# Editing a helical minibinder against the strand face of an ester cyclase

The surface covered by the binder is a spread of β-strands, where aliphatic and aromatic side chains lie exposed among charged residues and histidines. It belongs to an ester cyclase from Ignavibacteria bacterium RBG_16_34_14, of which the sequence shown may be a single domain. A 92-residue minibinder lays its first two helices across these strands. Every structure and every statement about binding here comes from computation, not from experiment.

Target sequence: MILAGCSQQTEKDSQISNEAYKKTMSRLVEDVWNNQNLDILPEVFTENAEMHLGGLDYNLKGISDIRQKYIHPTLIAFPDIRHGYDKLLIDGDMIAMMFYGEGTHKGEYDGIPAINKVLHYRGMAFFRMEGNRIAEVWTHSNWTTKFAELTK

Starting binder: GRRRRFDDDDDFSDEQWDRREEILRKLLRMAREYARVAKEFGISPEFFFELLFSLLDDDDPDFLKKAAKAEGGKEEAIMKLLEYAFDYVYNN

Folding the sequences together gives this model.
């Protein structure tokens, strides 16, 4: 459906929300991951945000667990990690991201000592927003497959 | 961590990328109703999202059988959900 320039209320509301959502996604990718700024996590995630990582029952709840059990260990193991995304799609309070990244395995990760090889990965995520902060994330990626290939 | 591997699409052509984006837009719209849809079909929200992600990866036909086993033998409900999702994606 093509919407006119004096468009419907929904399109204008979506545009305002889209700018805020795009900013939050940019802060997650650029500030948190690429610049390792973990101090802003409360500005990016809600206090009790839930993160569901992949097809296993590896679920995190709360900024502290997300930081301590996921983001910080990943940054230690892959200190040059670079995240990006090809597409960012927004519909209501949901965001879909087609992401990619790379990083060199330079620290212990998942019990495996550093092997000093580059991990290349791609994936997708759905984000549920509350205000301009992430309340819930579901992800799917080839990280585990690519990491296993590196360690064989 | 330790998860089942998801085959990846890092060799996708531009055409495959464009198709995937179109499908993702429709799945995102469906995802807004994830709690209602998951409840209606008697599955977990986590499994619902696994189904959505598998639709983006040119689904393995055996996925339905694997999914039915993972959800405790709810094969008929999962088949109906998959038909719903395919109709939603390809007929809207």
């Amino acid at each position: 459906m093509i919407l006119a320039g004096c468009s419907q209320q929904t399109e204008k509301d979506s545009q305002i929300s889209n700018e805020a959502y795009k900013k939050t996604m940019s802060r997650l990718v650029e500030d948190v991951w690429n610049n390792q700024n973990l101090d802003i996590l409360p500005e990016v995630f809600t206090e009790n945000a839930e993160m569901h990582l992949g097809g296993l029952d590896y679920n995190l709840k709360g900024i502290s667990d997300i930081r301590q059990k996921y983001i910080h260990p990943t940054l230690i193991a892959f200190p040059d990690i670079r995240h990006g995304y090809d597409k960012l799609l927004i519909d209501g309070d949901m965001i879909a991201m087609m992401f990619y990244g790379e990083g060199t395995h330079k620290g212990e990760y998942d019990g495996i000592p550093a092997i000093n090889k580059v991990l290349h990965y791609r994936g997708m995520a759905f984000f549920r927003m509350e205000g301009n902060r992430i309340a819930e994330v579901w992800t799917h990626s080839n990280w585990t497959t690519k990491f296993a290939e590196l360690t064989k | 961590g330790r998860r089942r591997r998801f085959d990846d699409d890092d060799d996708f052509s531009d055409e495959q990328w464009d198709r995937r984006e179109e499908i993702l837009r429709k799945l995102l719209r469906m995802a807004r109703e994830y709690a209602r849809v998951a409840k209606e079909f008697g599955i977990s929200p986590e499994f619902f999202f696994e189904l959505l992600f598998s639709l983006l990866d040119d689904d393995d036909p055996d996925f339905l059988k694997k999914a039915a086993k993972a959800e405790g033998g709810k094969e008929e409900a999962i088949m109906k959900l998959l038909e719903y999702a395919f109709d939603y994606v390809y007929n809207n």

Each candidate is made from, and compared with, the baseline, meaning the best design so far.

## Phe6→Thr and Phe49→Val

Binder Phe6, in a loop, only grazes target His140 and Asn142. Phe49, on helix 2, rests against target Met94, Phe126 and Trp138.

Predicted affinity falls sharply, and no reliable complex forms in the model. Phe49 is the likelier cause, since a short valine would struggle to fill the space of a ring lying against two aromatics.

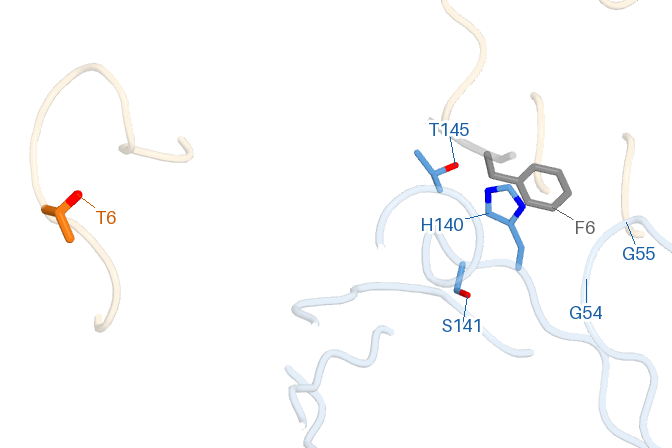
Phe6→Thr overlaid on the baseline pose near target Gly54, Gly55 and His140, with the old side chain gray, the new one orange and target residues blue. Each close-up shows one of several predicted models, with close polar atoms joined by dashes; the text goes by what most predictions agree on, which may be fewer bonds.

## Asp8→Glu, Leu28→Phe, Arg32→Ala and Phe53→Leu

Loop residue Asp8 has no lasting contact. On helix 1, Leu28 nestles among target Leu89, Ile90, Asp91, Met94, Ile95, Ala96 and Phe126, while Arg32 forms a salt bridge with target Asp91. Phe53, on helix 2, covers target Met124, Phe126, Trp138, Thr139 and His140.

The candidate ranks far lower, with its placement uncertain. Crowding at 28, a lost charge pair at 32 and a missing ring at 53 could all contribute.

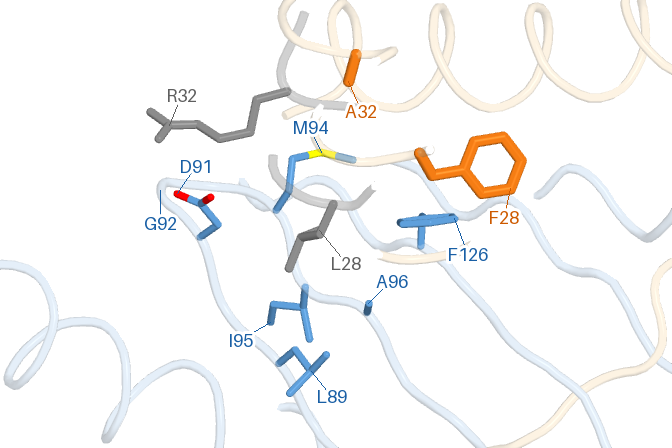
Leu28→Phe and Arg32→Ala overlaid on the baseline pose, with target Leu89, Asp91, Met94 and Phe126.

## Gly1→His, Arg2→Ile, Arg5→Leu and Arg25→Asp

In the binder's N-terminal loop, Gly1 brushes target Thr144, and Arg2 and Arg5 hold no steady contact. Arg25, on helix 1, leans on target Leu89.

There is a large decrease in predicted affinity, and the binder finds no dependable position. These few contacts explain little, although removing three positive charges and adding a negative one may disturb the binder's electrostatic balance.

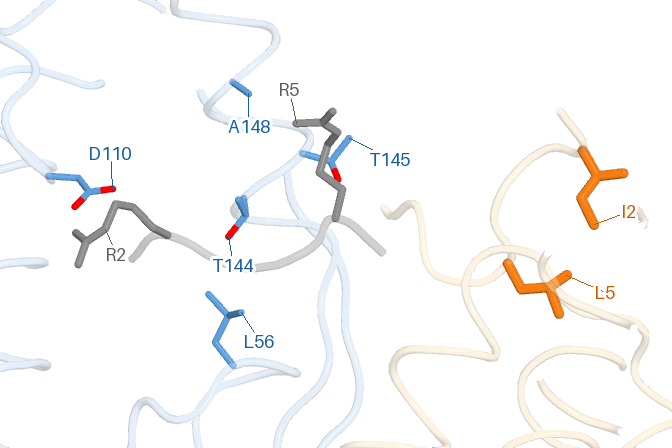
Arg2→Ile and Arg5→Leu overlaid on the baseline pose, with target Leu56, Asp110 and Thr144.

## Phe49→Glu, Glu50→Asp and Met79→Phe

Binder Phe49 lies on target Met94, Phe126 and Trp138. Its neighbour Glu50 just reaches target Gly54 and Gly55, and Met79, on helix 4, makes no persistent contact.

Predicted affinity drops steeply, leaving no credible docking. A carboxylate is costly to bury against nonpolar side chains, which makes position 49 the main suspect.

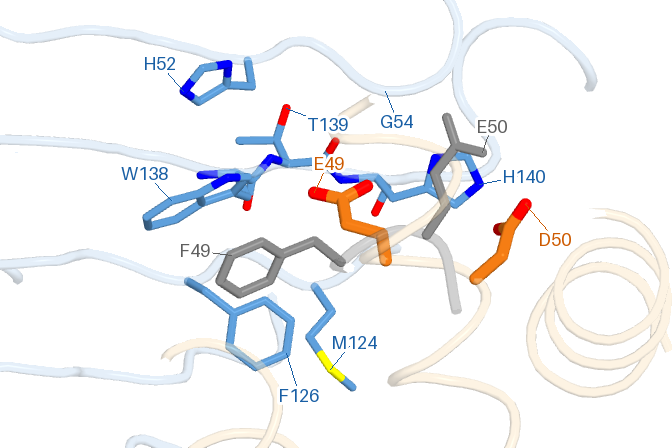
Phe49→Glu and Glu50→Asp beside target His52, Gly54, Phe126 and Trp138.

## Leu27→Ala, Tyr34→Arg, Asp59→Glu and Phe63→Lys

On helix 1, Leu27 skims target Phe126, while Tyr34 sits against target Arg128 and Trp138 and hydrogen-bonds to target Glu136. Binder Asp59 (loop) and Phe63 (helix 3) have no regular partner on the target.

Predicted affinity rises, and this candidate becomes the baseline. Arg34 keeps the Trp138 contact but loses the hydrogen bond and approaches the like-charged Arg128, hardly an obvious gain. Ala27 still skims Phe126, and Glu59 and Lys63 remain unengaged. The binder does shift, however, bringing its Asp57 against target His140 and drawing its Phe49 off target Met94. This reseating may underlie the improvement, which cannot be assigned to one edit.

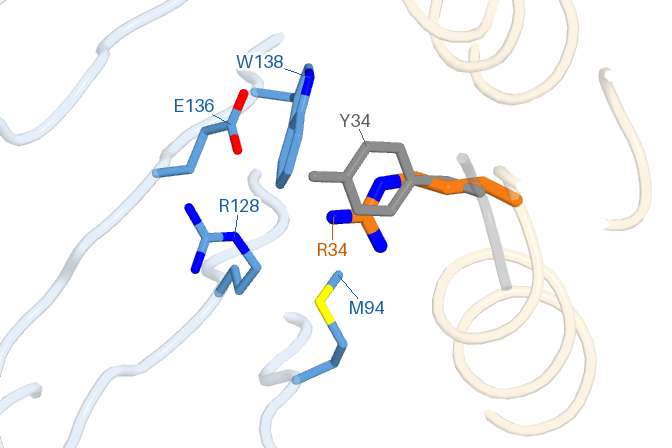
Tyr34→Arg among target Met94, Arg128, Glu136 and Trp138.

## Phe49→Ala, Leu52→Met and Asp57→Met

All three positions lie on helix 2. Phe49 contacts target Phe126 and Trp138, Leu52 also meets Phe126, and Asp57 hydrogen-bonds to target His140.

This combination ranks much lower and yields no trustworthy complex. Alanine would leave a gap over the aromatics, and methionine is a poor substitute for a hydrogen-bonding carboxylate.

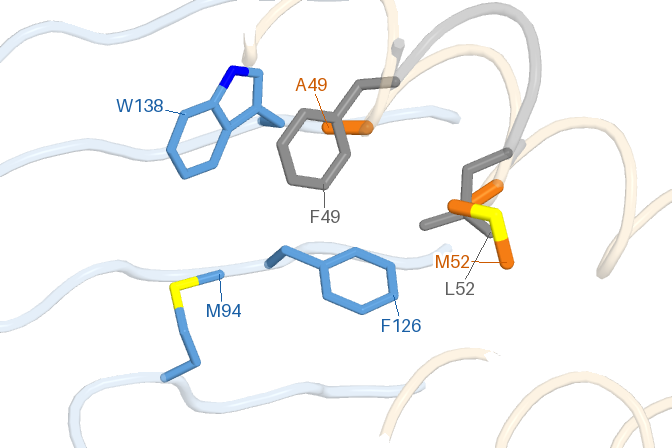
Phe49→Ala and Leu52→Met overlaid on the baseline pose, with target Met94, Phe126 and Trp138.

## Arg25→Lys and Arg32→Ala

Binder Arg25 rests on target Leu89. Arg32 lies along target Asp91, Gly92 and Met94, holding Asp91 through both a salt bridge and a hydrogen bond to its backbone.

Predicted affinity decreases, and the baseline stands. Lys25 preserves the Leu89 contact, whereas Ala32 touches only Met94, so the lost grip on Asp91 is the probable cost. The complex persists, suggesting that Arg32→Ala was not the whole problem when it accompanied Leu28→Phe and Phe53→Leu.

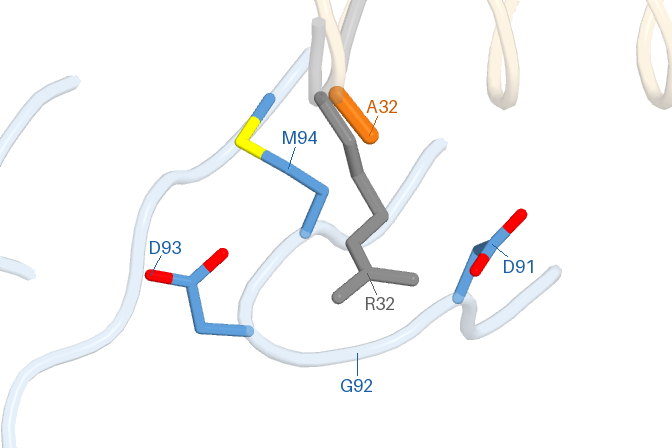
Arg32→Ala next to target Asp91, Gly92, Asp93 and Met94.

## Leu24→Ala, Ala27→Lys, Phe49→Ile and Asp57→Leu

On helix 1, Leu24 covers target Leu89, Ala96 and Met98, and Ala27 lightly meets target Phe126. On helix 2, Phe49 lies over target Phe126 and Trp138, and Asp57 bonds to target His140.

The fall in predicted affinity is large, and the model settles on no convincing arrangement. Both helices probably lose packing at once: alanine is too small to replace leucine, and isoleucine, though hydrophobic, lacks a flat ring.

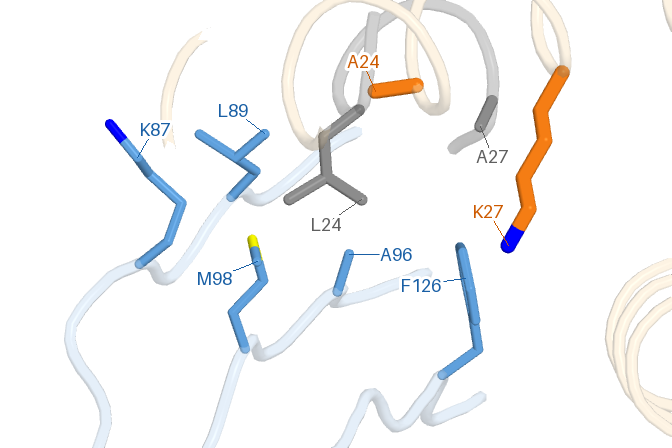
Leu24→Ala and Ala27→Lys overlaid on the baseline pose, with target Leu89, Ala96, Met98 and Phe126.

## Leu28→Ile, Leu56→Arg and Glu59→Thr

Binder Leu28 occupies its site among target Leu89, Met94, Ala96 and Phe126. Binder Leu56, on helix 2, presses on target Met124 and Phe126, while Glu59 has no stable contact.

The candidate ranks far below the baseline, without a well-defined binding mode. Arginine would bring charge onto a nonpolar patch, and isoleucine branches nearer the backbone than leucine, which may spoil a close fit.

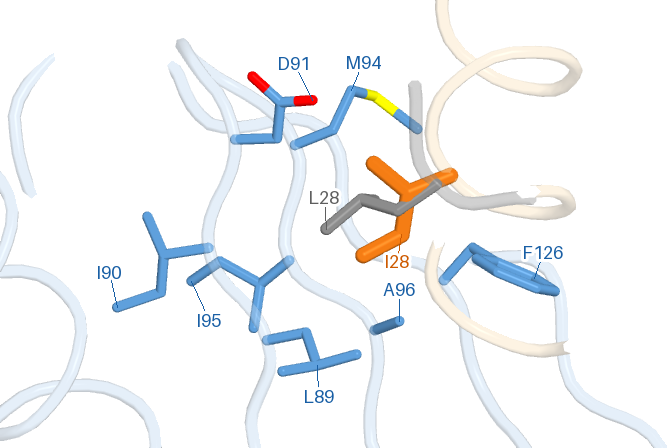
Leu28→Ile amid target Leu89, Ile90, Met94, Ala96 and Phe126.

## Arg29→Phe, Phe53→Trp and Asp57→Lys

Arg29, on helix 1, makes a salt bridge to target Asp91. Binder Phe53 spans target Met124, Phe126 and Trp138 through His140, and Asp57 hydrogen-bonds to that histidine.

Predicted affinity decreases greatly, and the binder's position becomes unresolved. Two polar interactions are put at risk, and tryptophan may be too bulky for the space Phe53 fills.

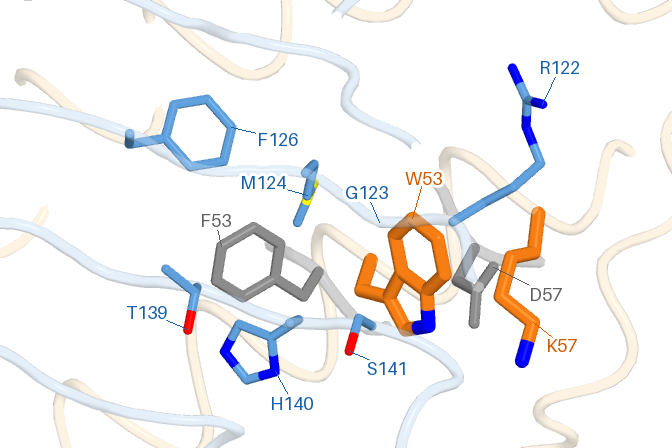
Phe53→Trp and Asp57→Lys near target Met124, Phe126, Thr139 and His140.

## Arg32→Glu and Phe49→Tyr

Binder Arg32 pairs with target Asp91, and Phe49 sits on target Phe126 and Trp138.

Again the candidate ranks far lower, with no reliable docking. Glutamate would face Asp91 with a like charge, and tyrosine adds a hydroxyl that may find no partner. The charge reversal could suffice, so this is weak evidence against tyrosine itself.

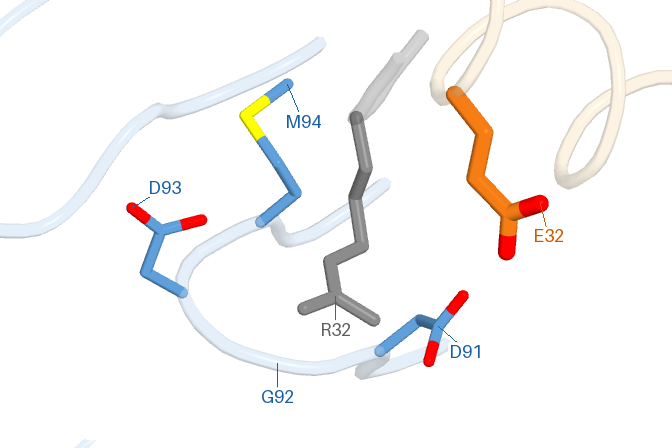
Arg32→Glu overlaid on the baseline pose, with target Asp91, Gly92, Asp93 and Met94.

## Trp17→Thr and Pro45→Val

In the current baseline, Trp17 on helix 1 only brushes target Asp86 and Lys87. Pro45, on helix 2, has no consistent contact.

Predicted affinity increases, and both edits are carried forward. Val45 now packs against target Trp138, Thr17 barely reaches target Lys87, and binder Arg32 loses touch with target Gly92. Valine plausibly extends the hydrophobic cover over Trp138 while the tryptophan was contributing little, but the two effects are not separated.

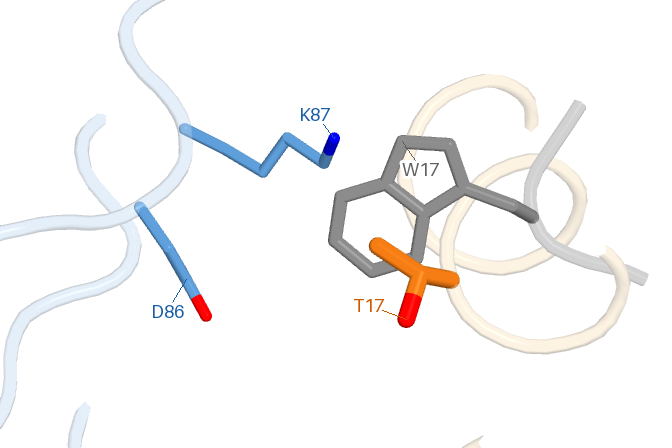
Trp17→Thr beside target Asp86 and Lys87.

## Glu46→Asn, Glu71→Gln and Gly73→Tyr

None of these binder residues holds a steady contact with the target. Glu46 is on helix 2, Glu71 on helix 3 and Gly73 in a loop.

Predicted affinity rises strongly, making this the new baseline. Asn46 lies against target His52 and hydrogen-bonds to both it and target Trp138. Gln71 meets target Leu56, while Tyr73 stays unengaged. Unedited residues join in: binder Glu50 bonds to the backbone of target Gly55 and rests on target Leu56, and binder Glu59 bonds to target His140. Asparagine's short amide can both donate and accept hydrogen bonds, which may suit these ring nitrogens, and shedding two negative charges may let this edge settle closer. The credit belongs to the set.

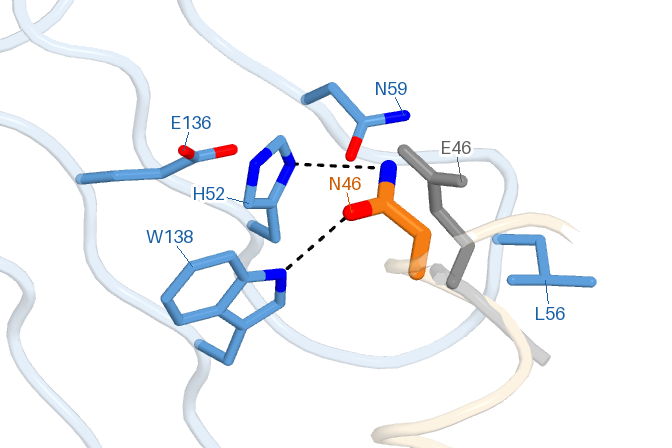
Glu46→Asn with target His52, Leu56, Glu136 and Trp138.

## Thr17→Trp, Asp60→Phe and Leu81→Ala

Binder Thr17 now has no lasting target contact, and neither does Asp60 (loop) or Leu81 (helix 4).

The candidate ranks lower and is set aside. Trp17 packs on target Asp86 and Lys87, Phe60 lands on target His140, and binder Phe6 reaches target Tyr100, Gly101 and Glu102. Ala81 makes no contact. Meanwhile, binder Asp57 and Glu59 both lose their hydrogen bonds to His140. The added packing seems a poor exchange for those bonds, although trimming Leu81 could also affect the binder's fold.

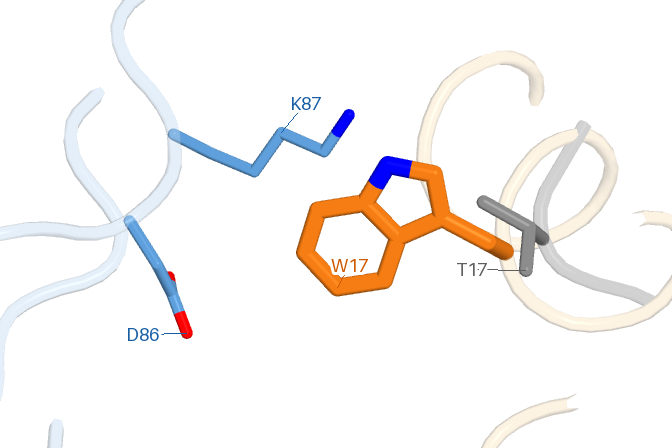
Thr17→Trp alongside target Asp86 and Lys87.

## Glu21→Asp, Leu24→Ile, Leu28→Glu and Phe53→Trp

Binder Glu21, Leu24 and Leu28 all touch target Leu89 from helix 1, with Leu24 extending to target Met98 and Leu28 to target Met94 and Phe126. Binder Phe53 covers target Met124, Phe126 and Trp138.

Predicted affinity falls a long way, and no dependable complex emerges. Burying a charge at 28 is the most evident liability, possibly compounded by the bulk of tryptophan at 53.

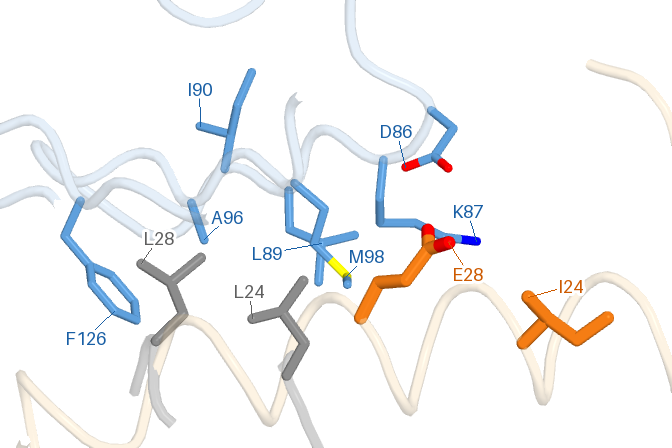
Leu28→Glu and Leu24→Ile overlaid on the baseline pose, with target Leu89, Ala96, Met98 and Phe126.

## The resulting design

The best design overall is the candidate that introduces Glu46→Asn, Glu71→Gln and Gly73→Tyr. It inherits Trp17→Thr, Leu27→Ala, Tyr34→Arg, Pro45→Val, Asp59→Glu and Phe63→Lys. It ranks far higher than the starting binder, and its interface is predicted with confidence.

Final sequence: GRRRRFDDDDDFSDEQTDRREEILRKALRMARERARVAKEFGISVNFFFELLFSLLDDEDPDKLKKAAKAQGYKEEAIMKLLEYAFDYVYNN

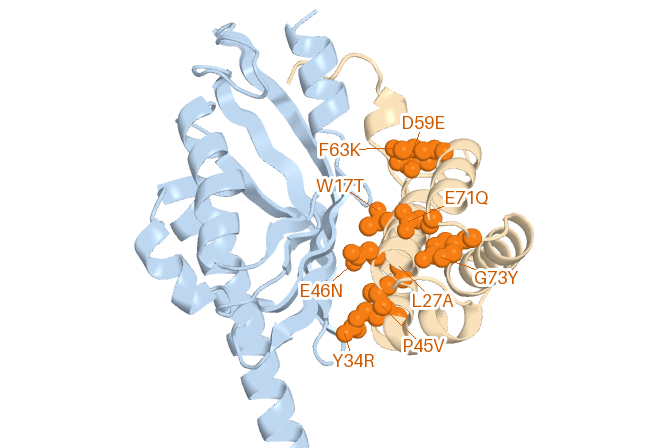
The final complex, with the target pale blue, the binder pale orange and side chains that differ from the start as orange spheres.

## What this target wants from a binder

The predictions favor a closely fitted hydrophobic centre. Binder leucines at 24 and 28 cover the strands around target Leu89 and Ala96, while phenylalanines at 49 and 53 and leucines at 52 and 56 cover target Met124, Phe126 and Trp138. Every candidate altering these positions ranks far lower, though always with other edits present.

Around that centre, the predictions favor specific partners: arginine at binder position 32 for target Asp91, valine at 45 for target Trp138, asparagine at 46 for target His52 and Trp138, glutamate at 50 for the target's Gly55 backbone, glutamine at 71 for target Leu56, and carboxylates at 57 and 59 for target His140.

They disfavor charging, shrinking or enlarging the central side chains, placing an acid opposite target Asp91, and trading the bonds to target His140 for aromatic bulk. The predicted gains come from leaving the centre intact and editing positions that had little contact or lay at its rim.